# Fitting a helical minibinder to ribosome-recycling factor

An exposed patch of aromatic and polar residues poses a chemical problem: a binder must cover the rings while leaving the polar groups with partners or access to water. Here, tyrosines and a phenylalanine lay among serine, threonine and aspartate side chains on ribosome-recycling factor from Parascardovia denticolens. No binding was measured, and every structure and outcome below is a computed prediction.

Target sequence: MSVVDEASSQMDKTIETTKENFVGIRTGRANPALFNGLTVDYYGAPTSLKALASIGVADNRTLSVTPFDVTQAGSIEKAIRDSDLGVNPRRDGNVIHVTLPELTEERRKDYVKLAHEIAERGKVAVRNIRRKTKEGIDKATKDGDFGEDEGKRLLTDLDKATKKATEEIDTLLETKEKEILSV

Starting minibinder: SRNDELKFQMFRKLPRLTRQDPEIQRLFQKVLKRMGKNNPDDPEVMRAIAEIARSQDLEEIKRLLRELERLLQ

A model of the two together, with the target as the first chain:
């Protein structure tokens, strides 16, 4: 594994952290993933809602939950109502509608600002990895561990990896901004 | 969706069978735990679900539930 391969791996970890930080900006957009941690008592066992129901997006702020076992609709509705999600489900026959709060314009502006801050922190971390890796390549080249041509090649590869990582963070930011502005 | 329709068919059948056979109940609960943690729409998983929905042989259903558990790791 080359020193550039190690740097690229560290940059990938930075990108994953940046993705996780973006998930922390909760816009209230209707997304089935809202229920990922919700369990329902099904015949005496805690069971993930995702295993018990078809979950769809009815509109921007509304999820539809259709239990595979219709006898469980009441239990599922109650579990959603009693959950930490802060939502009030409404049942219509065999379908449970879950409406999310609307995002205010003030909160929208705050979330866009926060998203930009998250992206900048990620890019700073990437640039720090590049800087330390470059220092190591320059020292190894001066010490004779690499020829000058190999050192130059490694620096070129490092710049390519850095550019790729920063562009990916910019893409993640663009995607998150579009989400914030659509709700 | 077609995958959801197959799951509807399985869920219409299995609750009655779990009341008849404690081993089916145990196997189904294991499958349900894994379905919540994984990508349940894999074609091999959906094929096994479709076979469960069509089968009328309790021993075949048990084998299919064990296979489904393995596929869902």
């Amino acid at each position: 594994m080359s020193v550039v391969d190690e740097a690229s791996s560290q940059m990938d970890k930075t990108i994953e952290t940046t993705k996780e930080n973006f998930v922390g900006i909760r816009t209230g957009r209707a997304n089935p993933a809202l229920f990922n941690g919700l369990t329902v008592d099904y015949y005496g066992a805690p069971t993930s809602l995702k295993a018990l129901a078809s979950i769809g997006v009815a509109d921007n702020r509304t999820l539809s939950v259709t239990p595979f076992d219709v006898t469980q609709a009441g239990s599922i509705e109650k579990a959603i109502r009693d959950s930490d999600l802060g939502v009030n489900p409404r049942r219509d026959g065999n379908v449970i509608h879950v409406t999310l709060p609307e995002l205010t314009e003030e909160r929208r502006k705050d979330y866009v600002k926060l998203a930009h801050e998250i992206a900048e922190r990620g890019k700073v971390a990437v640039r720090n990895i590049r800087r330390k890796t470059k220092e190591g390549i320059d020292k190894a080249t001066k010490d004779g561990d690499f020829g000058e041509d190999e050192g130059k090649r490694l620096l070129t590869d490092l710049d390519k990896a850095t550019k790729k990582a920063t562009e990916e963070i910019d893409t993640l930011l663009e995607t998150k901004e579009k989400e914030i502005l659509s709700v | 969706s077609r995958n959801d329709e197959l799951k509807f068919q399985m869920f219409r059948k299995l609750p009655r069978l779990t009341r008849q056979d404690p081993e089916i109940q145990r196997l189904f609960q294991k499958v349900l735990k894994r379905m919540g943690k994984n990508n349940p729409d894999d074609p091999e998983v959906m094929r096994a679900i479709a076979e469960i929905a069509r089968s009328q042989d309790l021993e075949e259903i048990k084998r299919l539930l064990r296979e489904l558990e393995r596929l869902l790791q």

The 73-residue binder met the target through its first two helices. Each mutant was made from, and compared with, the best design so far, called the incumbent.

## Phenylalanine 8 to leucine, phenylalanine 11 to valine

This mutant was predicted to bind far less strongly and could not be placed reliably. In the first helix, Phe8 had lain against the target's Thr66 and Phe68, and Phe11 against its Tyr42, Leu52, Phe68 and Asp69. Smaller side chains plausibly left this surface uncovered, though either replacement could have been responsible.

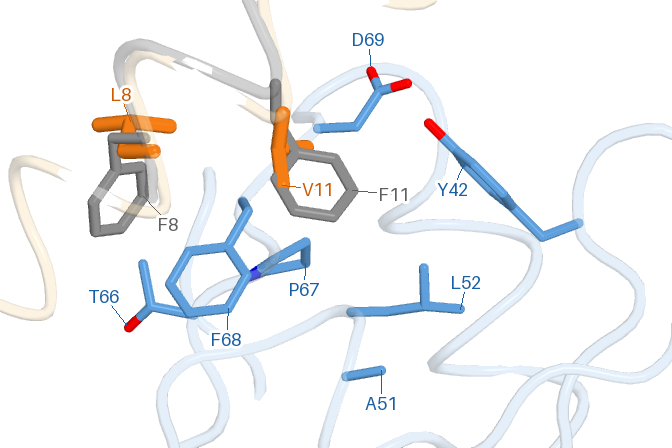
Phenylalanine 8 to leucine and phenylalanine 11 to valine, overlaid on the earlier pose near target Tyr42, Leu52 and Phe68, with old side chains gray, new ones orange and target residues blue. Each close-up shows one of several predicted models, with close polar atoms joined by dashes; some don't hold up in repeat predictions, and the text doesn't count them.

## Proline 15 to arginine, glutamine 29 to histidine

With these replacements, the modelled complex seemed more tightly bound, and the mutant became the incumbent. Pro15 had touched the target's Tyr43, whereas arginine reached its Thr71 and formed a salt bridge with its Asp69. In the second helix, position 29 traded a hydrogen bond to the target's Tyr43 backbone for contact with its Ala45. Charge pairing or relief of proline's helical strain may have helped, but neither replacement was tested alone.

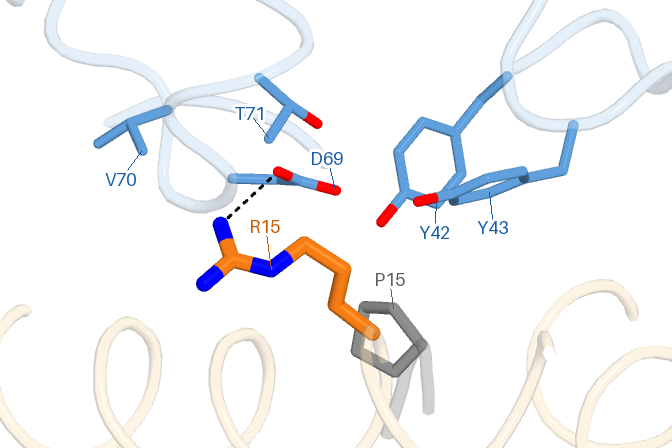
Proline 15 to arginine, beside target Tyr43, Asp69 and Thr71.

## Glutamate 51 to glutamine

Predicted binding was essentially unchanged, so the incumbent stayed. Neither side chain at this third-helix position made lasting contact with the target, which probably explained why the charge mattered little.

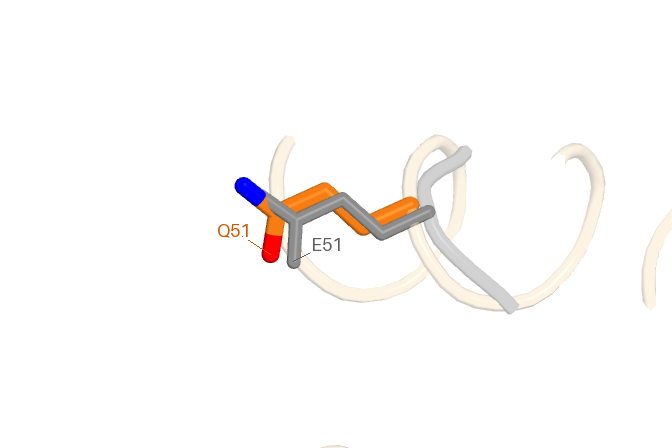
Glutamate 51 to glutamine, with no target residue close enough to draw.

## Phenylalanine 28 to tyrosine, glycine 36 to asparagine

This mutant was expected to bind much more weakly, had no dependable pose and was discarded. In the second helix, Phe28 had only grazed the target's Tyr42, and Gly36 its Ser48 and Ala51. Both replacements added polar bulk, but such faint contacts did not explain the loss.

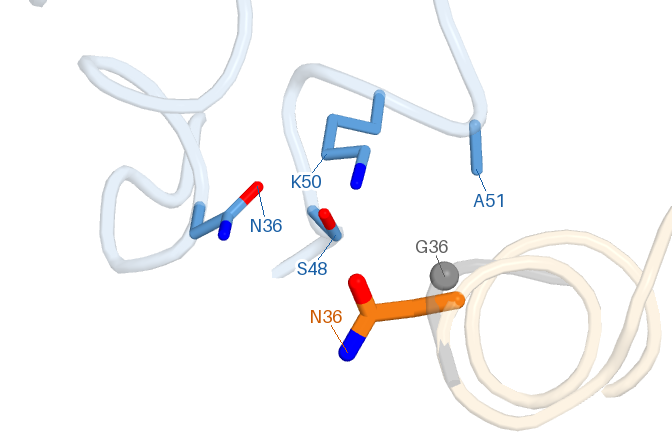
Binder glycine 36 to asparagine, overlaid on the earlier pose near target Ser48, Lys50 and Ala51.

## Phenylalanine 8 to methionine, glutamine 25 to lysine

The computed complex looked tighter with this pair, which was carried forward. Met8 kept contact with the target's Phe68 but not its Thr66, while Lys25, like the glutamine, only brushed its Tyr43. Elsewhere, binder Phe11, Arg15 and His29 gained contacts with target Asp69, Tyr43 and Tyr42, respectively. The interface may have settled more closely, though neither replacement could be credited individually.

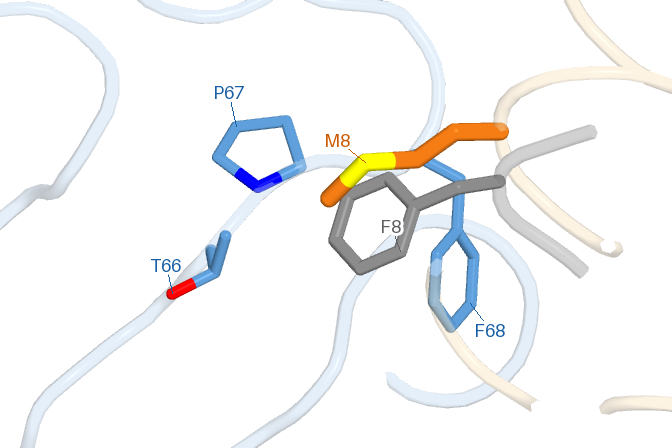
Phenylalanine 8 to methionine, near target Thr66, Pro67 and Phe68.

## Threonine 18 to methionine

Predicted binding improved, making this mutant the incumbent. Thr18, in the first helix, had made no steady contact, but the longer, flexible methionine reached the target's Tyr43. Binder Lys25 and His29 also closed against that tyrosine, with Lys25 hydrogen-bonding to its backbone, while binder Phe28 lost contact with target Tyr42. Better enclosure of Tyr43 was the likely benefit.

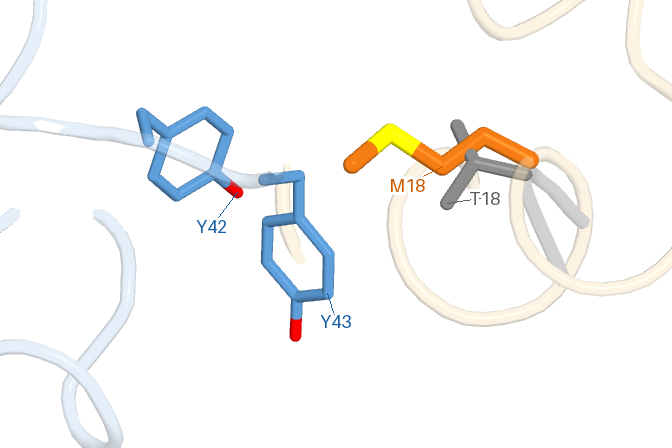
Threonine 18 to methionine, beside target Tyr42 and Tyr43.

## Phenylalanine 11 to tyrosine, phenylalanine 28 to arginine

The mutant was predicted to bind far less strongly, could not be positioned with confidence and was dropped. Phe11 had nestled among the target's Tyr42, Leu52 and Phe68, where a hydroxyl might have lacked a partner. Arginine also put a charge where Phe28 had skimmed the target's Tyr42, so the cause remained ambiguous.

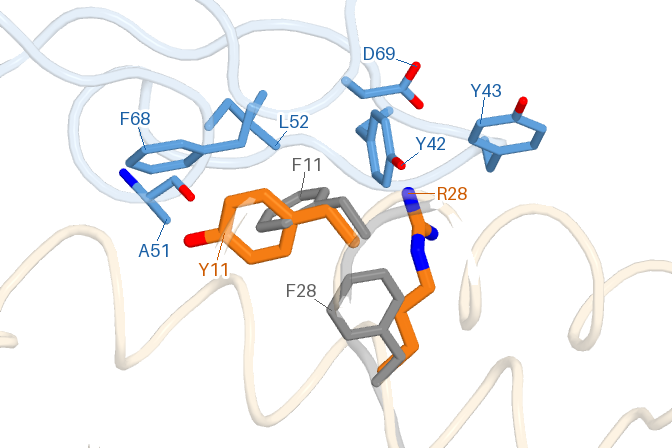
Phenylalanine 11 to tyrosine and phenylalanine 28 to arginine, overlaid on the earlier pose near target Tyr42, Leu52 and Phe68.

## Methionine 18 to phenylalanine, phenylalanine 28 to leucine

The modelled complex seemed about as tightly bound, and the incumbent remained. Phe18 still covered the target's Tyr43, and Leu28 still grazed its Tyr42, suggesting that both positions accepted other nonpolar shapes. Binder Arg15 gained contact with target Thr71, but binder Lys25 lost its backbone hydrogen bond and Leu32 parted from target Leu52.

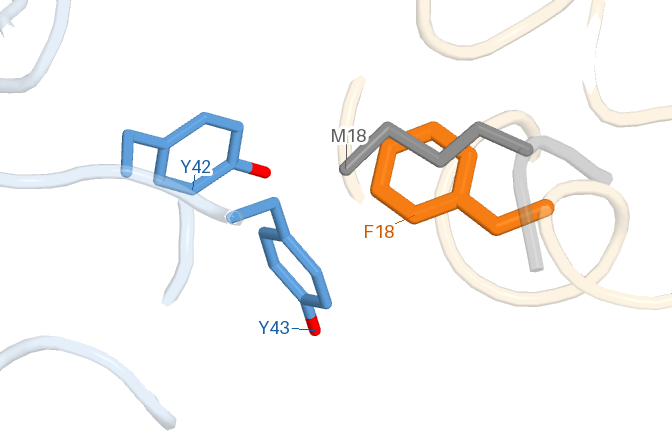
Methionine 18 to phenylalanine, beside target Tyr42 and Tyr43.

## Aspartate 4 to asparagine, aspartate 21 to asparagine

Predicted binding held steady, and neither replacement was kept. Asn4, in the first helix, preserved the hydrogen bond to the target's Ser54 and the contact with its Phe68, so charge appeared unnecessary there. Loop position 21 stayed clear of the target, while binder Arg15 lost some packing against target Asp69.

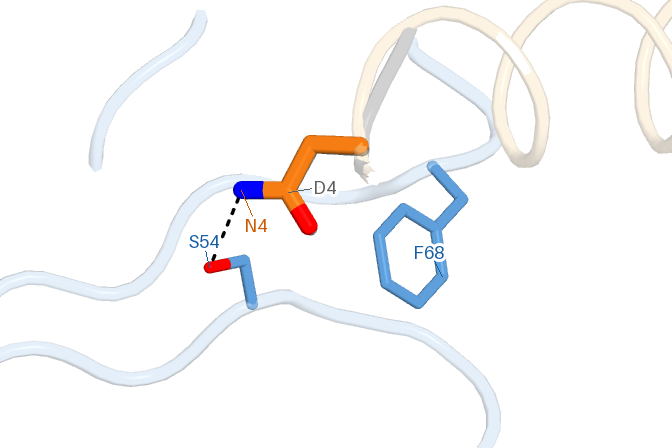
Aspartate 4 to asparagine, near target Ser54 and Phe68.

## Phenylalanine 11 to glutamate, methionine 18 to asparagine

This mutant was expected to bind far more weakly, lacked a reliable pose and was set aside. Phe11 had covered the target's Tyr42, Leu52 and Phe68, and Met18 its Tyr43. Polar groups are costly to strip of water, so either replacement may have suited these surfaces poorly.

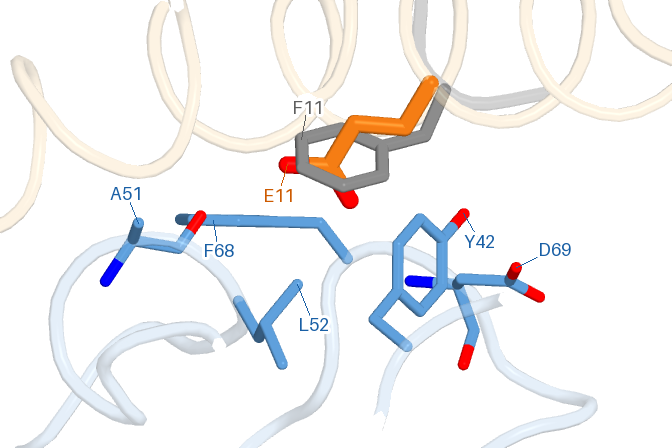
Phenylalanine 11 to glutamate, overlaid on the earlier pose near target Tyr42, Leu52 and Phe68.

## Methionine 8 to arginine, arginine 15 to serine

The computed complex appeared just as tight, leaving the incumbent in place. Arg8 lay against the target's Phe68 as methionine had. Ser15 kept contact with the target's Tyr43 but gave up the salt bridge to its Asp69. That bridge therefore seemed dispensable, unless Arg8 compensated.

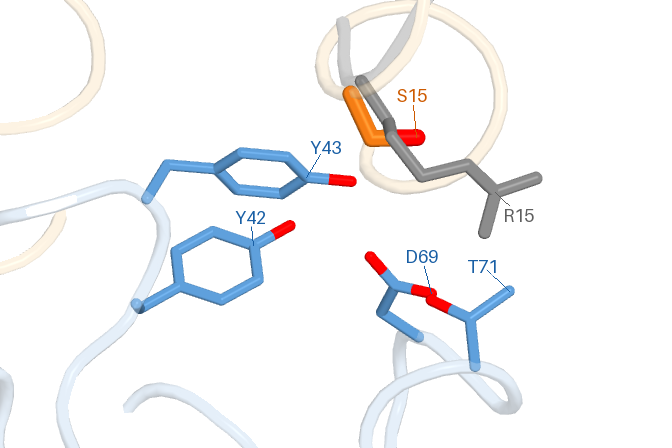
Arginine 15 to serine, near target Tyr43, Asp69 and Thr71.

## Phenylalanine 28 to tyrosine, asparagine 39 to phenylalanine

Predicted binding deteriorated sharply, and the mutant was rejected. Tyr28 pressed against the target's Tyr42 more than phenylalanine had, and loop position 39 went from brushing the target's Lys50 to contacting its Phe68. Binder Leu32 lost target Leu52, but an earlier mutant had tolerated that, so the contacts offered no clear explanation. Tyr28 had now appeared in two poor mutants, though never alone.

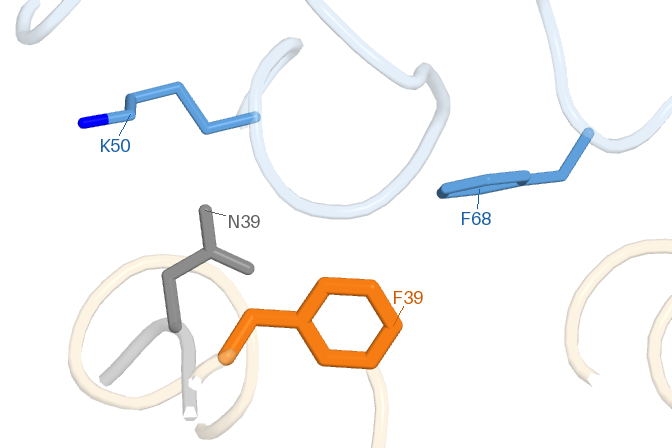
Asparagine 39 to phenylalanine, near target Lys50 and Phe68.

## Arginine 15 to lysine

This mutant was predicted to bind about as strongly and was not adopted. Lysine retained the contacts with the target's Tyr43 and Asp69, including the salt bridge, and added a hydrogen bond to its Thr71. The two long, positive side chains seemed interchangeable.

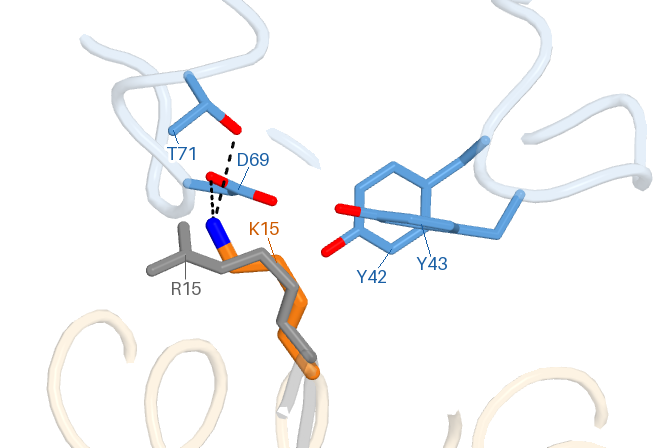
Arginine 15 to lysine, near target Tyr43, Asp69 and Thr71.

## Phenylalanine 11 to leucine, methionine 18 to valine

The modelled complex seemed much looser, with no trustworthy placement, so the incumbent stood. Both replacements were nonpolar, but leucine may have underfilled the space among the target's Tyr42, Leu52 and Phe68, and valine may have fallen short of its Tyr43.

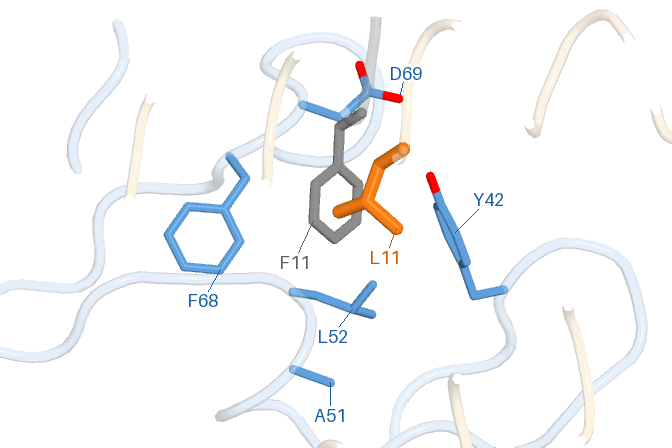
Phenylalanine 11 to leucine, overlaid on the earlier pose near target Tyr42, Leu52 and Phe68.

## Arginine 15 to leucine, methionine 18 to isoleucine

Predicted binding fell steeply, and the pair was discarded. Leu15 touched the target's Tyr43 and Asp69 without a salt bridge, while Ile18 lost steady contact with that tyrosine. Since the Ser15 mutant had managed without the bridge, suspicion fell on isoleucine, which branches near the backbone like threonine and valine. A greasy leucine against aspartate could also have contributed.

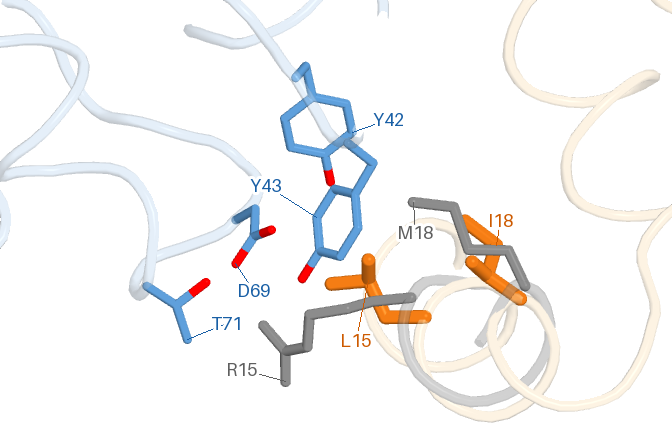
Arginine 15 to leucine and methionine 18 to isoleucine, near target Tyr43 and Asp69.

## Aspartate 4 to glycine, glycine 36 to lysine

This mutant was expected to bind less strongly and was not retained. Gly4 lost the hydrogen bond to the target's Ser54 and scarcely reached its Phe68. Lys36 skimmed the target's Ser48 and Ala51 as glycine had, but no longer its Lys50. The missing bond or glycine's weak helix preference may have mattered, although Lys36 could not be excluded.

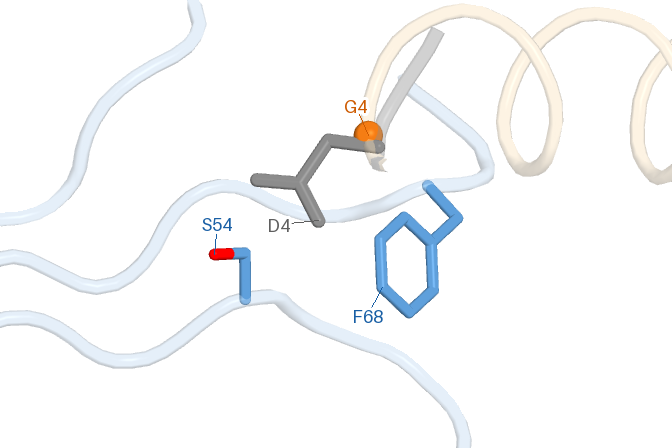
Aspartate 4 to glycine, near target Ser54 and Phe68.

## Lysine 25 to threonine

The computed complex seemed as tightly bound as before, and the incumbent was kept. Thr25 lost the hydrogen bond to the target's Tyr43 backbone and only grazed that residue. New contacts from binder Arg15 to target Thr71 and binder Phe28 to target Tyr42 may have offset this.

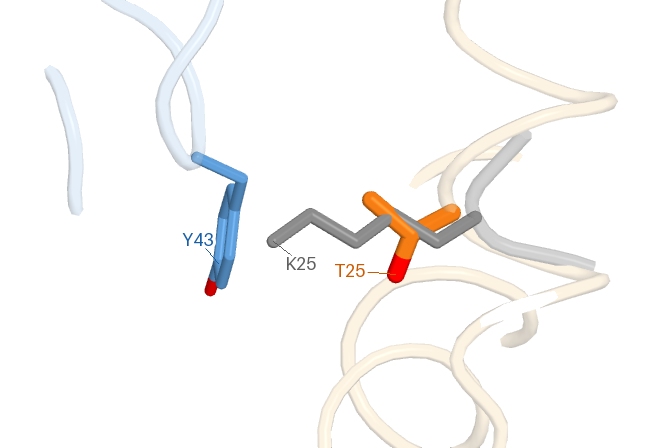
Lysine 25 to threonine, beside target Tyr43.

## The best design and what the target favored

The best design carried five replacements: phenylalanine 8 to methionine, proline 15 to arginine, threonine 18 to methionine, glutamine 25 to lysine and glutamine 29 to histidine. It was predicted to bind far better than the start, with a confidently modelled interface.

Final sequence: SRNDELKMQMFRKLRRLMRQDPEIKRLFHKVLKRMGKNNPDDPEVMRAIAEIARSQDLEEIKRLLRELERLLQ

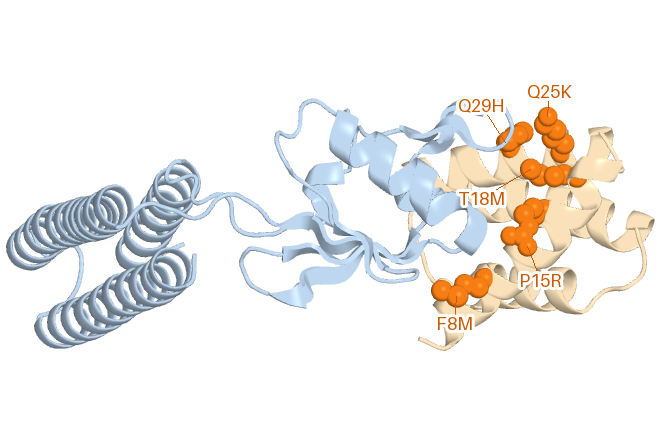
The final complex, with the target pale blue, the binder pale orange and side chains that differ from the start as orange spheres.

The predictions favored nonpolar cover for the target's aromatic residues. Binder Phe11 sat among target Tyr42, Leu52 and Phe68, and every mutant replacing it fared far worse, although each carried a second replacement. Position 18 favored methionine or phenylalanine, large enough to reach target Tyr43. Binder His29, Leu32 and Met35 extended the cover across target Tyr42, Ala45, Thr47, Ala51 and Leu52, with His29 also hydrogen-bonding to the Tyr43 backbone.

The edges were more permissive. Binder position 4 accepted aspartate or asparagine as a partner for target Ser54, and position 8 took methionine or arginine, lying with Lys7 against target Phe68. Position 15 accepted arginine, lysine or, alongside Arg8, serine, while position 25 took lysine or threonine. The predictions argued against replacing Phe11 or using short side chains at 18 and, more tentatively, against glycine at 4, tyrosine or arginine at 28, and added bulk at 36.